User: The target is a bacterial 23S rRNA methyltransferase.

Target sequence: MTHNTPAQHTKSATDGGESGEPPTKKRFERRVKRTSSLTERGFACIALDRPTDGVNVGHTLRAALGFGARMVILGGADPKINVQKLSTDPGRAYRHVPVLEVDEIFDAMPNDCTPVAVEITDNATNLVNFVHPERACYIFGPENGSISSKILNKCQFIVKIPTTMSLNLGMTVNIVMYDRLAKATRSNEA

Starting binder: MIFPVRTEEDYQELIELFREMFDELEEEYEELRENGDLDEDELLEMFMEAMDEKMEELFEKLES

The predicted pose of the binder on its target:
Amino acid sequence: MTHNTPAQHTKSATDGGESGEPPTKKRFERRVKRTSSLTERGFACIALDRPTDGVNVGHTLRAALGFGARMVILGGADPKINVQKLSTDPGRAYRHVPVLEVDEIFDAMPNDCTPVAVEITDNATNLVNFVHPERACYIFGPENGSISSKILNKCQFIVKIPTTMSLNLGMTVNIVMYDRLAKATRSNEA
Amino acid sequence: MIFPVRTEEDYQELIELFREMFDELEEEYEELRENGDLDEDELLEMFMEAMDEKMEELFEKLES
């Protein structure tokens, strides 16, 4: 079931520009350039299983833009999360990343993506050693729980972040996406 | 260049960088909410702008 009903909103922050302009415009242009570079190779999307906190969805949208993910899938999200407020502000770069609200993540996931669960389990591969698929869907569990067994059983890989610290969901998304970028950069330079 | 994440210790450094950013964003958001001067749409806009700025700062640190 989808709850995303985007409203038409009016204002957009305008301008890409340079030299002598406000720092915000320079940062927006740098962000757009970085995103374009990241999406030249491979395909990544991010899926959240039953997210409960809109702030974490916001962090996920920023990660998607910053690391060039092509879409964000929200599976069975808490109804109190208002995606329209996260996606409707003018000038927000997350407007360029589709958000799909669905009951079942795999109904929205592209068929040619490799499902990769991010979860602490005994059989999870340490992210240090993980080789990211060229086309991947990264699946993350809810803030106070685990990815459902139904989803986990369909994932081709399970990876864990090597840490003893408790991690916020948004941080977990950002760390995995950064790892993908860092490894892709090293491969291109080797 | 790109901050390397080759060891578990590298991941600890990466986590601390993100945690600092997340903590700063959360504090800014709560301060703005407590002031009561902004409606919810304005609060969300400010939060997302702060995220943009912090993410760019983080990328600069990671690329240096």

All structures and binding effects here come from computation, not measurement.

The binder's I15 rests against target T163, L167 and I175, while its D52 forms salt bridges with target R31 and R62. Would I15M/D52F be a predicted step backward?

Advisor: Yes, modelled binding worsens sharply, and no reliable pose emerges. Phenylalanine cannot pair with arginine's charge as aspartate does, which may matter, but the effect cannot be separated from that of I15M. The starting design remains the current lead.

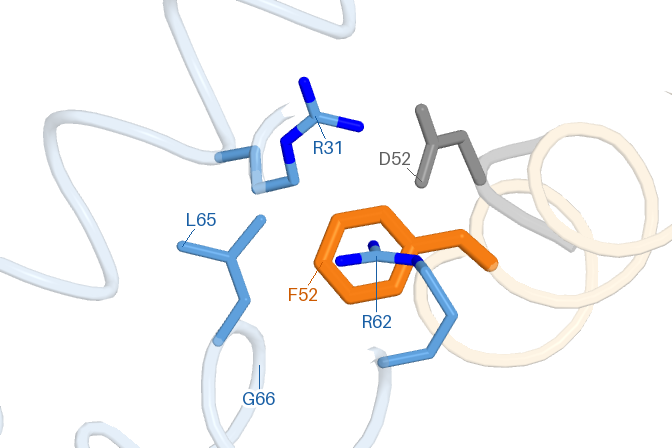
D52F near target R31 and R62, overlaid on the earlier pose, with the old side chain gray, the new one orange and target residues blue. In every panel, a dashed line is a polar contact in that particular model; the text follows the consensus of the predictions, so the two can differ.

User: Binder F22, in the first helix, sits against target H59, N168, G170 and M171. Rate F22Y: is it predicted to help, hurt or be neutral?

Advisor: It hurts badly, leaving the binder's placement uncertain. Tyrosine adds only a hydroxyl, so the site probably lacks either room or a hydrogen-bond partner for it.

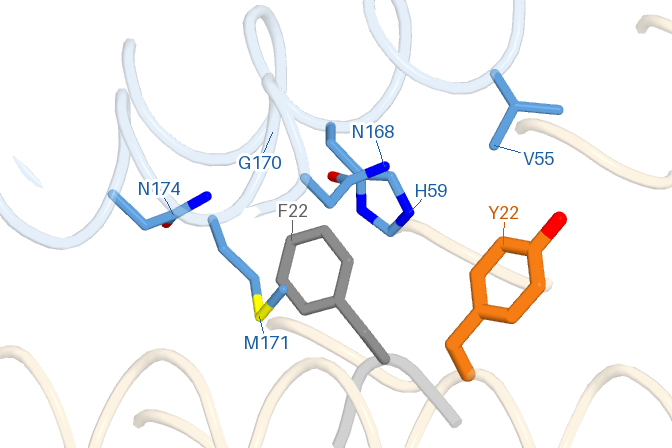
F22Y overlaid on the earlier pose, among target H59, N168, G170 and M171.

User: Binder E16 only grazes target M165, and binder L25 only grazes target H59. Does E16D/L25P reduce predicted affinity?

Advisor: Yes, affinity seems to decrease, and the model finds no dependable pose. Proline disrupts helices and aspartate suits them less than glutamate, so either mutation could unsettle the first helix.

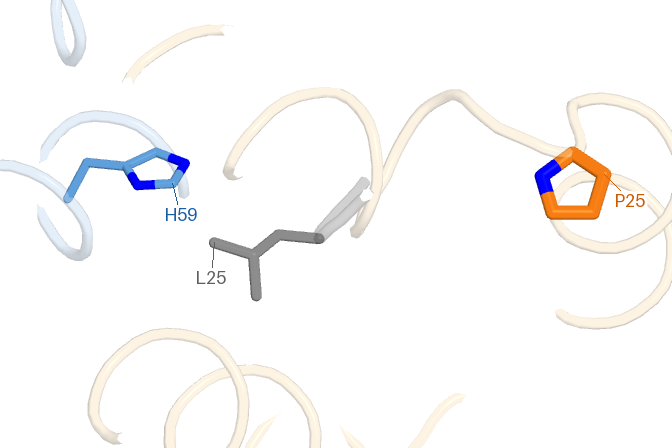
L25P overlaid on the earlier pose, beside target H59.

User: Binder R19 lies along target M165 and M171 and hydrogen-bonds to the backbone of target S166. Label R19Y as a predicted gain, loss or neutral change in binding.

Advisor: A large loss, with no trustworthy pose. Arginine can lay its flexible chain against methionines while its tip reaches the backbone, and a rigid ring probably cannot do both.

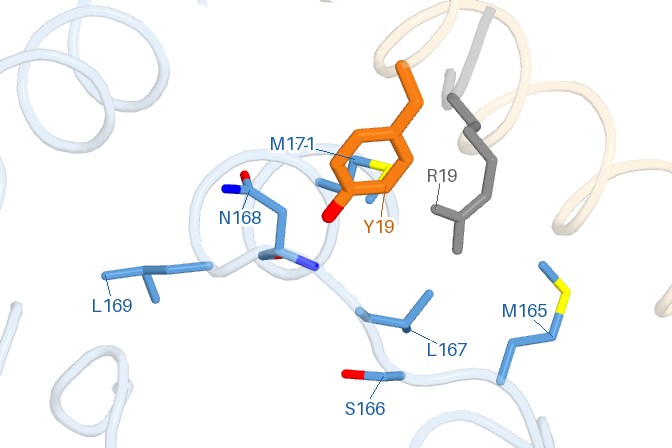
R19Y overlaid on the earlier pose, near target M165, S166 and M171.

User: In the second helix, binder M48 leans on target R62. Would M48E be a step backward in the predictions?

Advisor: Yes, computed binding worsens and the pose becomes uncertain. A glutamate beside arginine might look attractive, but this position may need methionine's nonpolar surface, and partly burying a charge is costly.

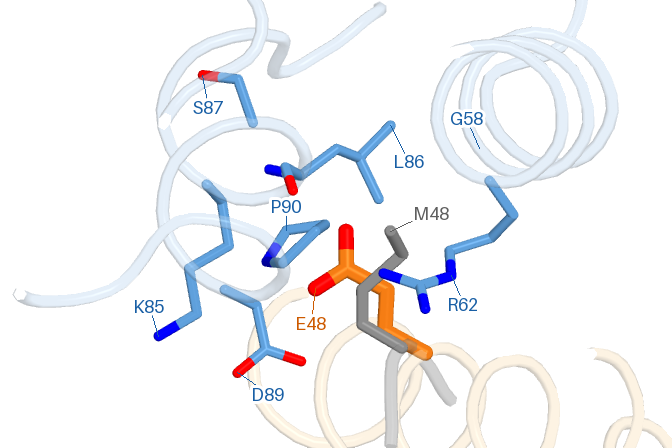
M48E with target G58, R62, K85 and L86.

User: Binder L14 touches target I175 and Y178. Is L14M expected to help, hurt or be neutral?

Advisor: It hurts a great deal, and the binder has no settled placement. Both side chains are hydrophobic, so leucine's compact, branched shape may be what counts. The starting design is still the current lead.

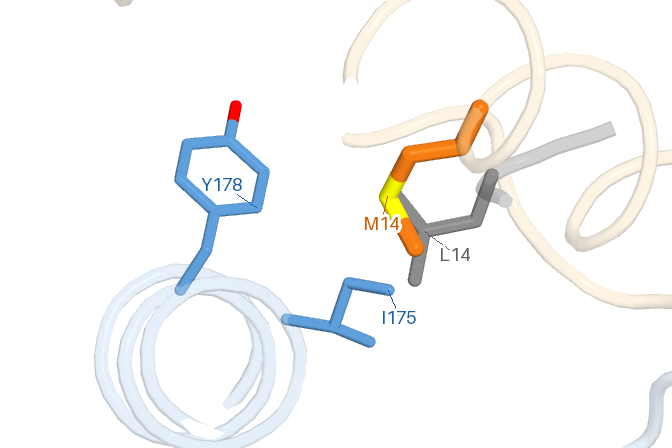
L14M beside target I175 and Y178.

User: Binder Y11 contacts target L127, V128, P162, I175 and D179, with a hydrogen bond to D179. Does Y11M lower the computed affinity?

Advisor: No, affinity seems to increase, and this design becomes the current lead. M11 gives up D179, keeps the other partners and adds target I161. Elsewhere, binder I15 reaches target I161 and binder F18 reaches target Y178, while binder L14 loses target I175 and binder E63 loses its salt bridge to target R34. A flexible nonpolar chain probably fits this hydrophobic patch well enough to outweigh the lost hydrogen bond.

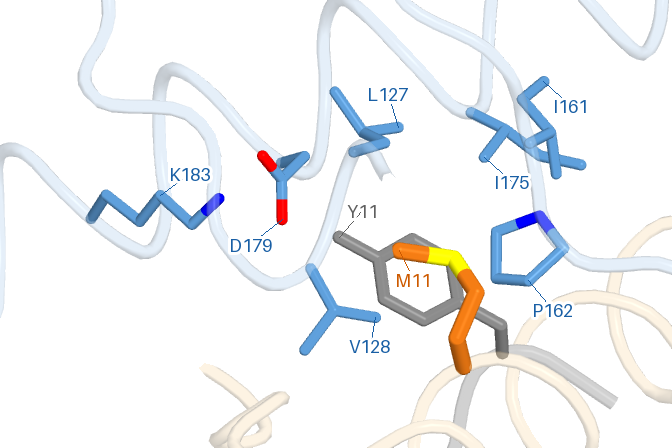
Y11M among target L127, V128, I161, P162, I175 and D179.

User: In the current lead, binder Q12 just brushes target T163, and binder L14 rests on target Y178. Is Q12Y/L14F a gain, a loss or neutral for modelled binding?

Advisor: A large loss, without a credible pose. Together with L14M, this is consistent with position 14 needing leucine's shape, although the added bulk of Q12Y could be responsible instead.

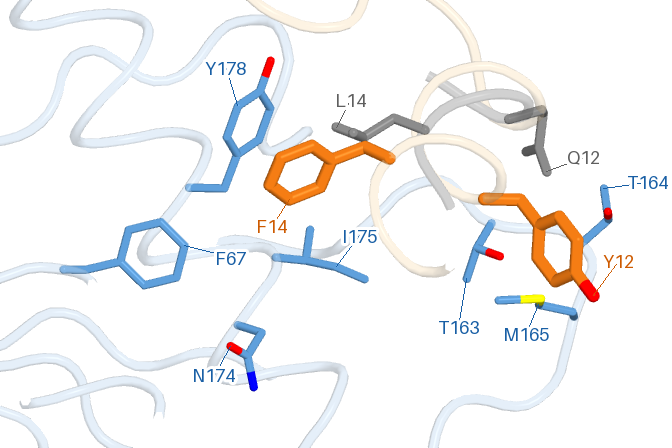
Q12Y/L14F near target T163, M165, I175 and Y178.

User: Binder E42, in the second helix, has no lasting contact with the target. Would E42R set predicted binding back?

Advisor: Yes, it worsens greatly, and no clear pose is found. The contacts do not explain this. One possibility is that reversing the charge is unfavorable when the target presents so many arginines to this helix.

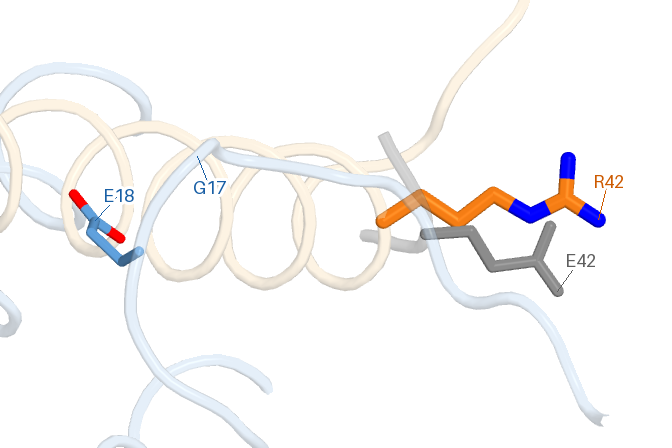
E42R with target G17 and E18.

User: Further along that helix, binder E56 lies against target R27. How does E56L rate in the predictions: helpful, harmful or neutral?

Advisor: Helpful. L56 keeps R27 and adds target F28. Binder E53 also gains a hydrogen bond to target T24, and binder E63 recovers its salt bridge to target R34. Leucine probably suits the nonpolar surface formed by the phenylalanine ring and the arginine's stem. The current lead now carries Y11M/E56L.

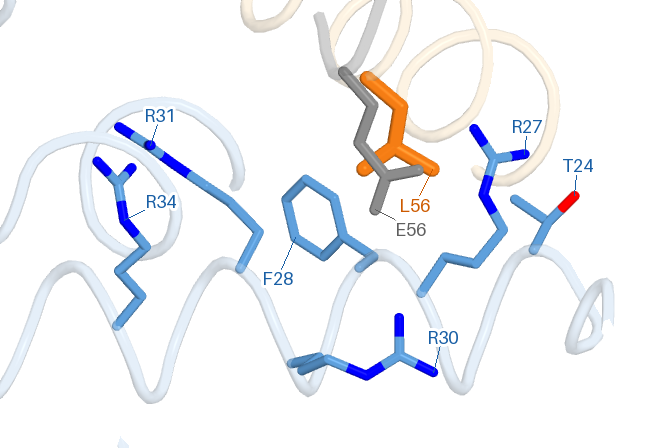
E56L near target T24, R27, F28 and R31.

User: Binder L44 touches target V55 and L86. Does L44F reduce the expected affinity?

Advisor: No, affinity seems steady. F44 stays on L86 but loses V55, suggesting that this spot accepts a larger hydrophobic group without rewarding it. The mutation is not carried forward.

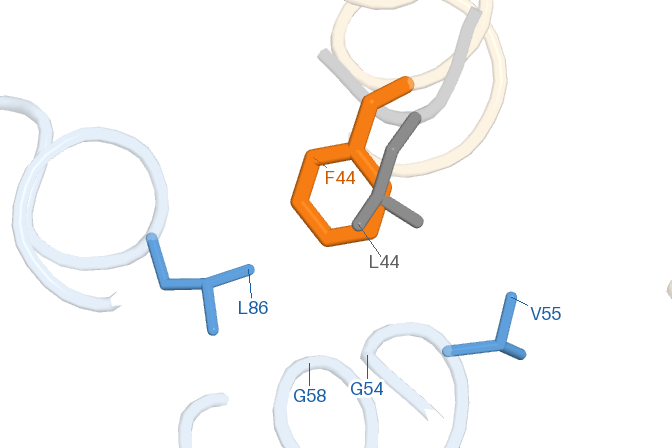
L44F beside target V55 and L86.

User: Near the binder's C-terminus, E63 forms salt bridges with target R31 and R34. Which label fits E63Q for predicted binding: gain, loss or neutral?

Advisor: Loss. Q63 has only a hydrogen bond to R31. Packing shifts too: binder F3 and V5 gain target Y178 and binder F59 gains target F28, while binder Y29 and L44 lose target V55 and binder D52 packs less against target R62. Since glutamine is about the size of glutamate, the missing charge is the likely cause.

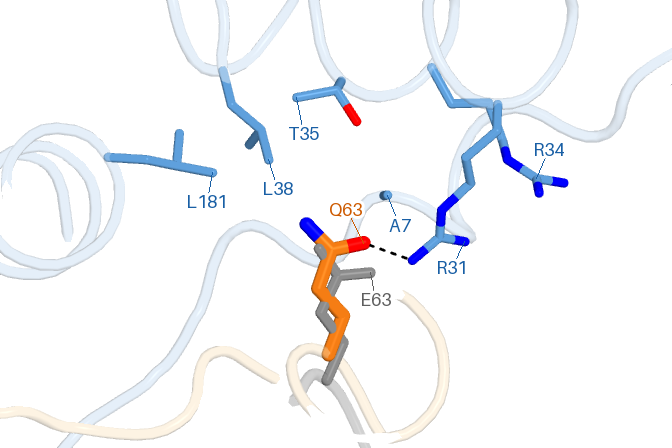
E63Q near target R31 and R34.

User: Binder D52 now sits against target F28 and R62, forming a salt bridge with the arginine. Would D52Y be a step backward for modelled binding?

Advisor: Yes, a long one, with no reliable pose. This mutation is made alone, and it echoes the design containing D52F. An aromatic ring here removes the charge pairing and probably crowds the site.

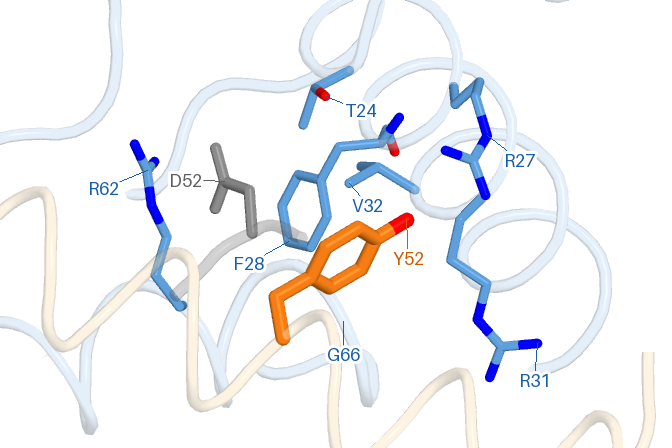
D52Y overlaid on the earlier pose, near target F28, R31 and R62.

User: Binder E16 still makes only glancing contact with target M165. Rate E16H for predicted binding: helps, hurts or neutral?

Advisor: It hurts severely and leaves the pose unresolved. So faint a contact does not account for that. Both histidine and the earlier aspartate favor helices less than glutamate, which may play a part. The result also cautions against blaming E16D/L25P on proline alone.

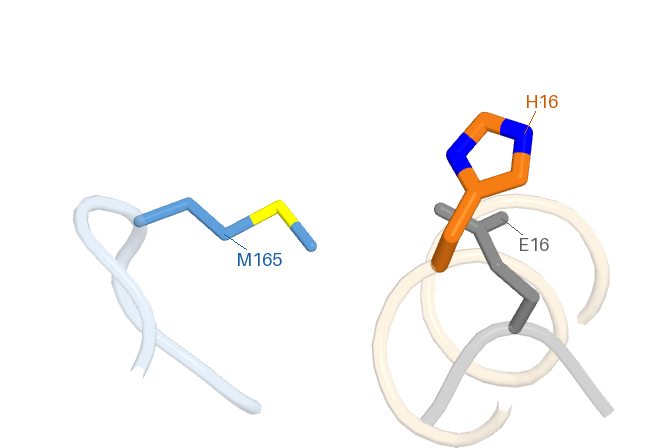
E16H beside target M165.

User: In the binder's N-terminal loop, I2 touches target Y178, A182 and T185, and R6 sits near the similarly charged target R186. Does I2L/R6D reduce predicted affinity?

Advisor: No, affinity seems to increase. L2 keeps Y178 and A182 and trades T185 for target L181, while D6 forms a salt bridge with R186. Binder V5 also settles against target Y178, A182 and K183. Turning repulsion into attraction is a plausible reason, but neither mutation is tested alone. Both join Y11M/E56L in the current lead.

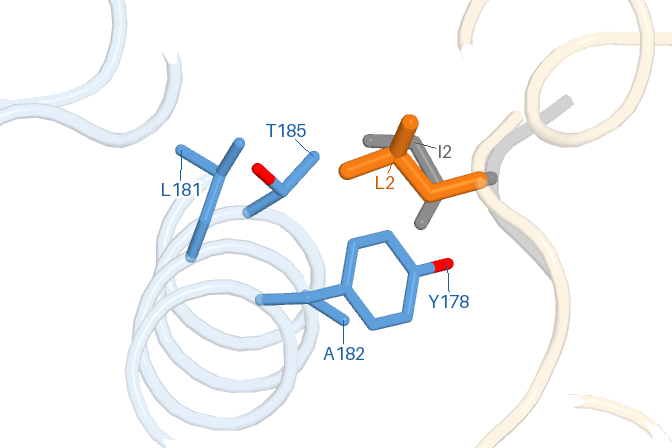
I2L among target Y178, L181, A182 and T185.

User: Binder M55, in the second helix, nestles against target F28, R62 and F67. Label M55F as a computed gain, loss or neutral change.

Advisor: A large loss, and the binder cannot be placed with confidence. Methionine can bend to fit between aromatic neighbors, whereas a broad, rigid ring probably clashes with them.

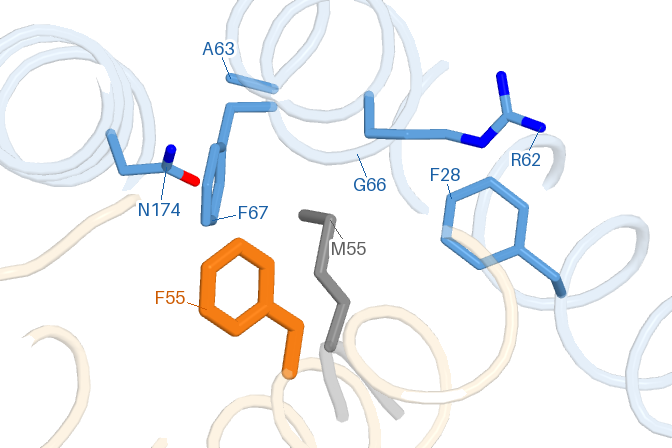
M55F overlaid on the earlier pose, among target F28, R62 and F67.

User: Binder E8, in the first helix, hydrogen-bonds to target N126 and rests on target P162. Would E8M be a predicted step backward?

Advisor: No, more like standing still. M8 keeps P162 but loses the hydrogen bond, and binder V5 loses target A182. The hydrogen bond may be worth little, or nonpolar contact may make up for it. The current lead keeps E8.

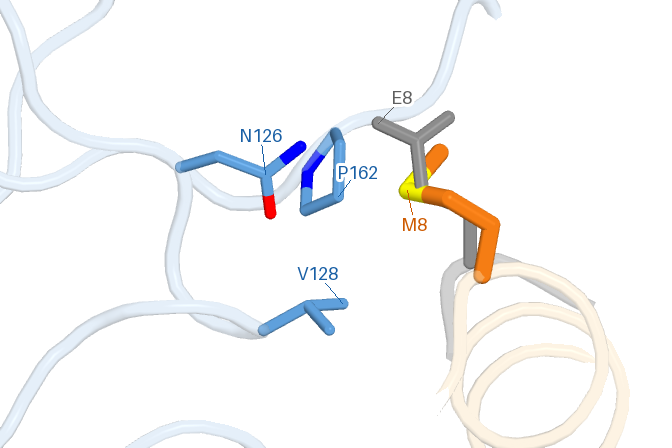
E8M near target N126, V128 and P162.

User: Binder F3 makes a backbone hydrogen bond to target Y178, and binder F47 touches target V55. Is F3L/F47L predicted to help, hurt or be neutral?

Advisor: It hurts, although L3 and L47 keep those same contacts. The losses lie elsewhere: binder F22 leaves target N174, binder Y29 leaves target V55, and binder D52 packs less against target R62. One or both rings may brace the binder so that other residues meet the target, but their roles cannot be separated.

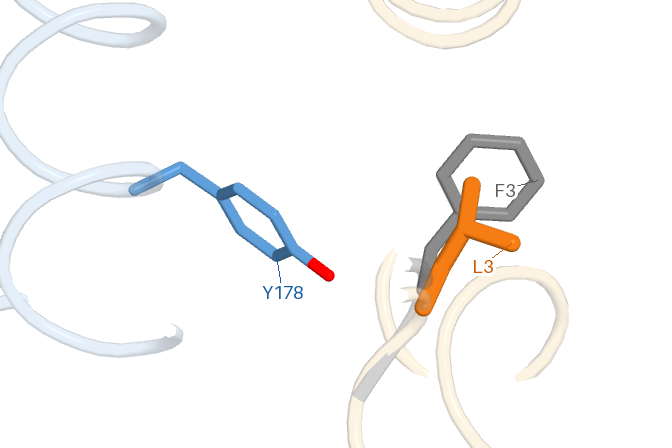
F3L beside target Y178.

User: Which design is best overall?

Advisor: The one carrying I2L/R6D/Y11M/E56L. Its predicted binding is far better than the starting design's, and its interface is modelled with confidence.

Final binder: MLFPVDTEEDMQELIELFREMFDELEEEYEELRENGDLDEDELLEMFMEAMDEKMLELFEKLES

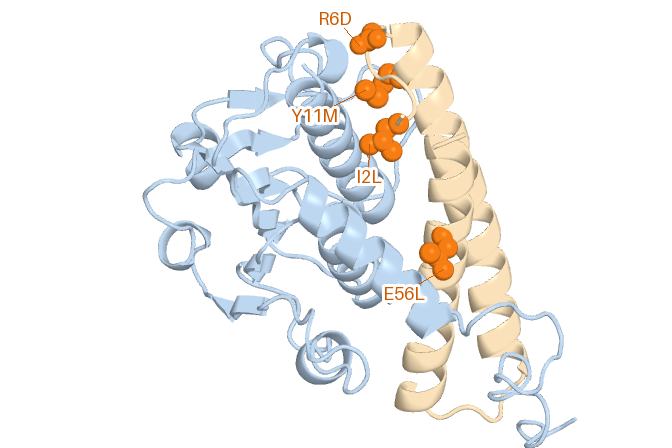
The whole final complex, with the target pale blue, the binder pale orange and the side chains that differ from the start as orange spheres.

User: What does this target want from a binder?

Advisor: The predictions favor closely fitted hydrophobic side chains, with acidic ones placed at particular target arginines.

On the binder's first helix, they favor flexible M11 against target L127, V128, I161 and P162, L14 against target Y178, and F22 against target H59, G170 and M171. Binder R19 is preferred to tyrosine beside target M165. Binder I15 and F18 fill out this face, though neither is tested alone.

On the second helix, they favor binder M48, M55 and L56 against the surface formed by target R27, F28, R62 and F67. Binder D52 pairs with target R62, and binder E63 with target R31 and R34. In the N-terminal loop, binder L2 near target L181 and binder D6 facing target R186 are favored as a pair. Binder positions 8 and 44 each tolerate the substitution tried.

The predictions argue against new aromatic rings at binder positions 19, 52 and 55, a hydroxyl at 22, methionine at 14, glutamate at 48 and removing the charge at 63. They also favor keeping the binder's F3/F47 pair, as well as E16 and E42, even though those glutamates have little or no contact with the target.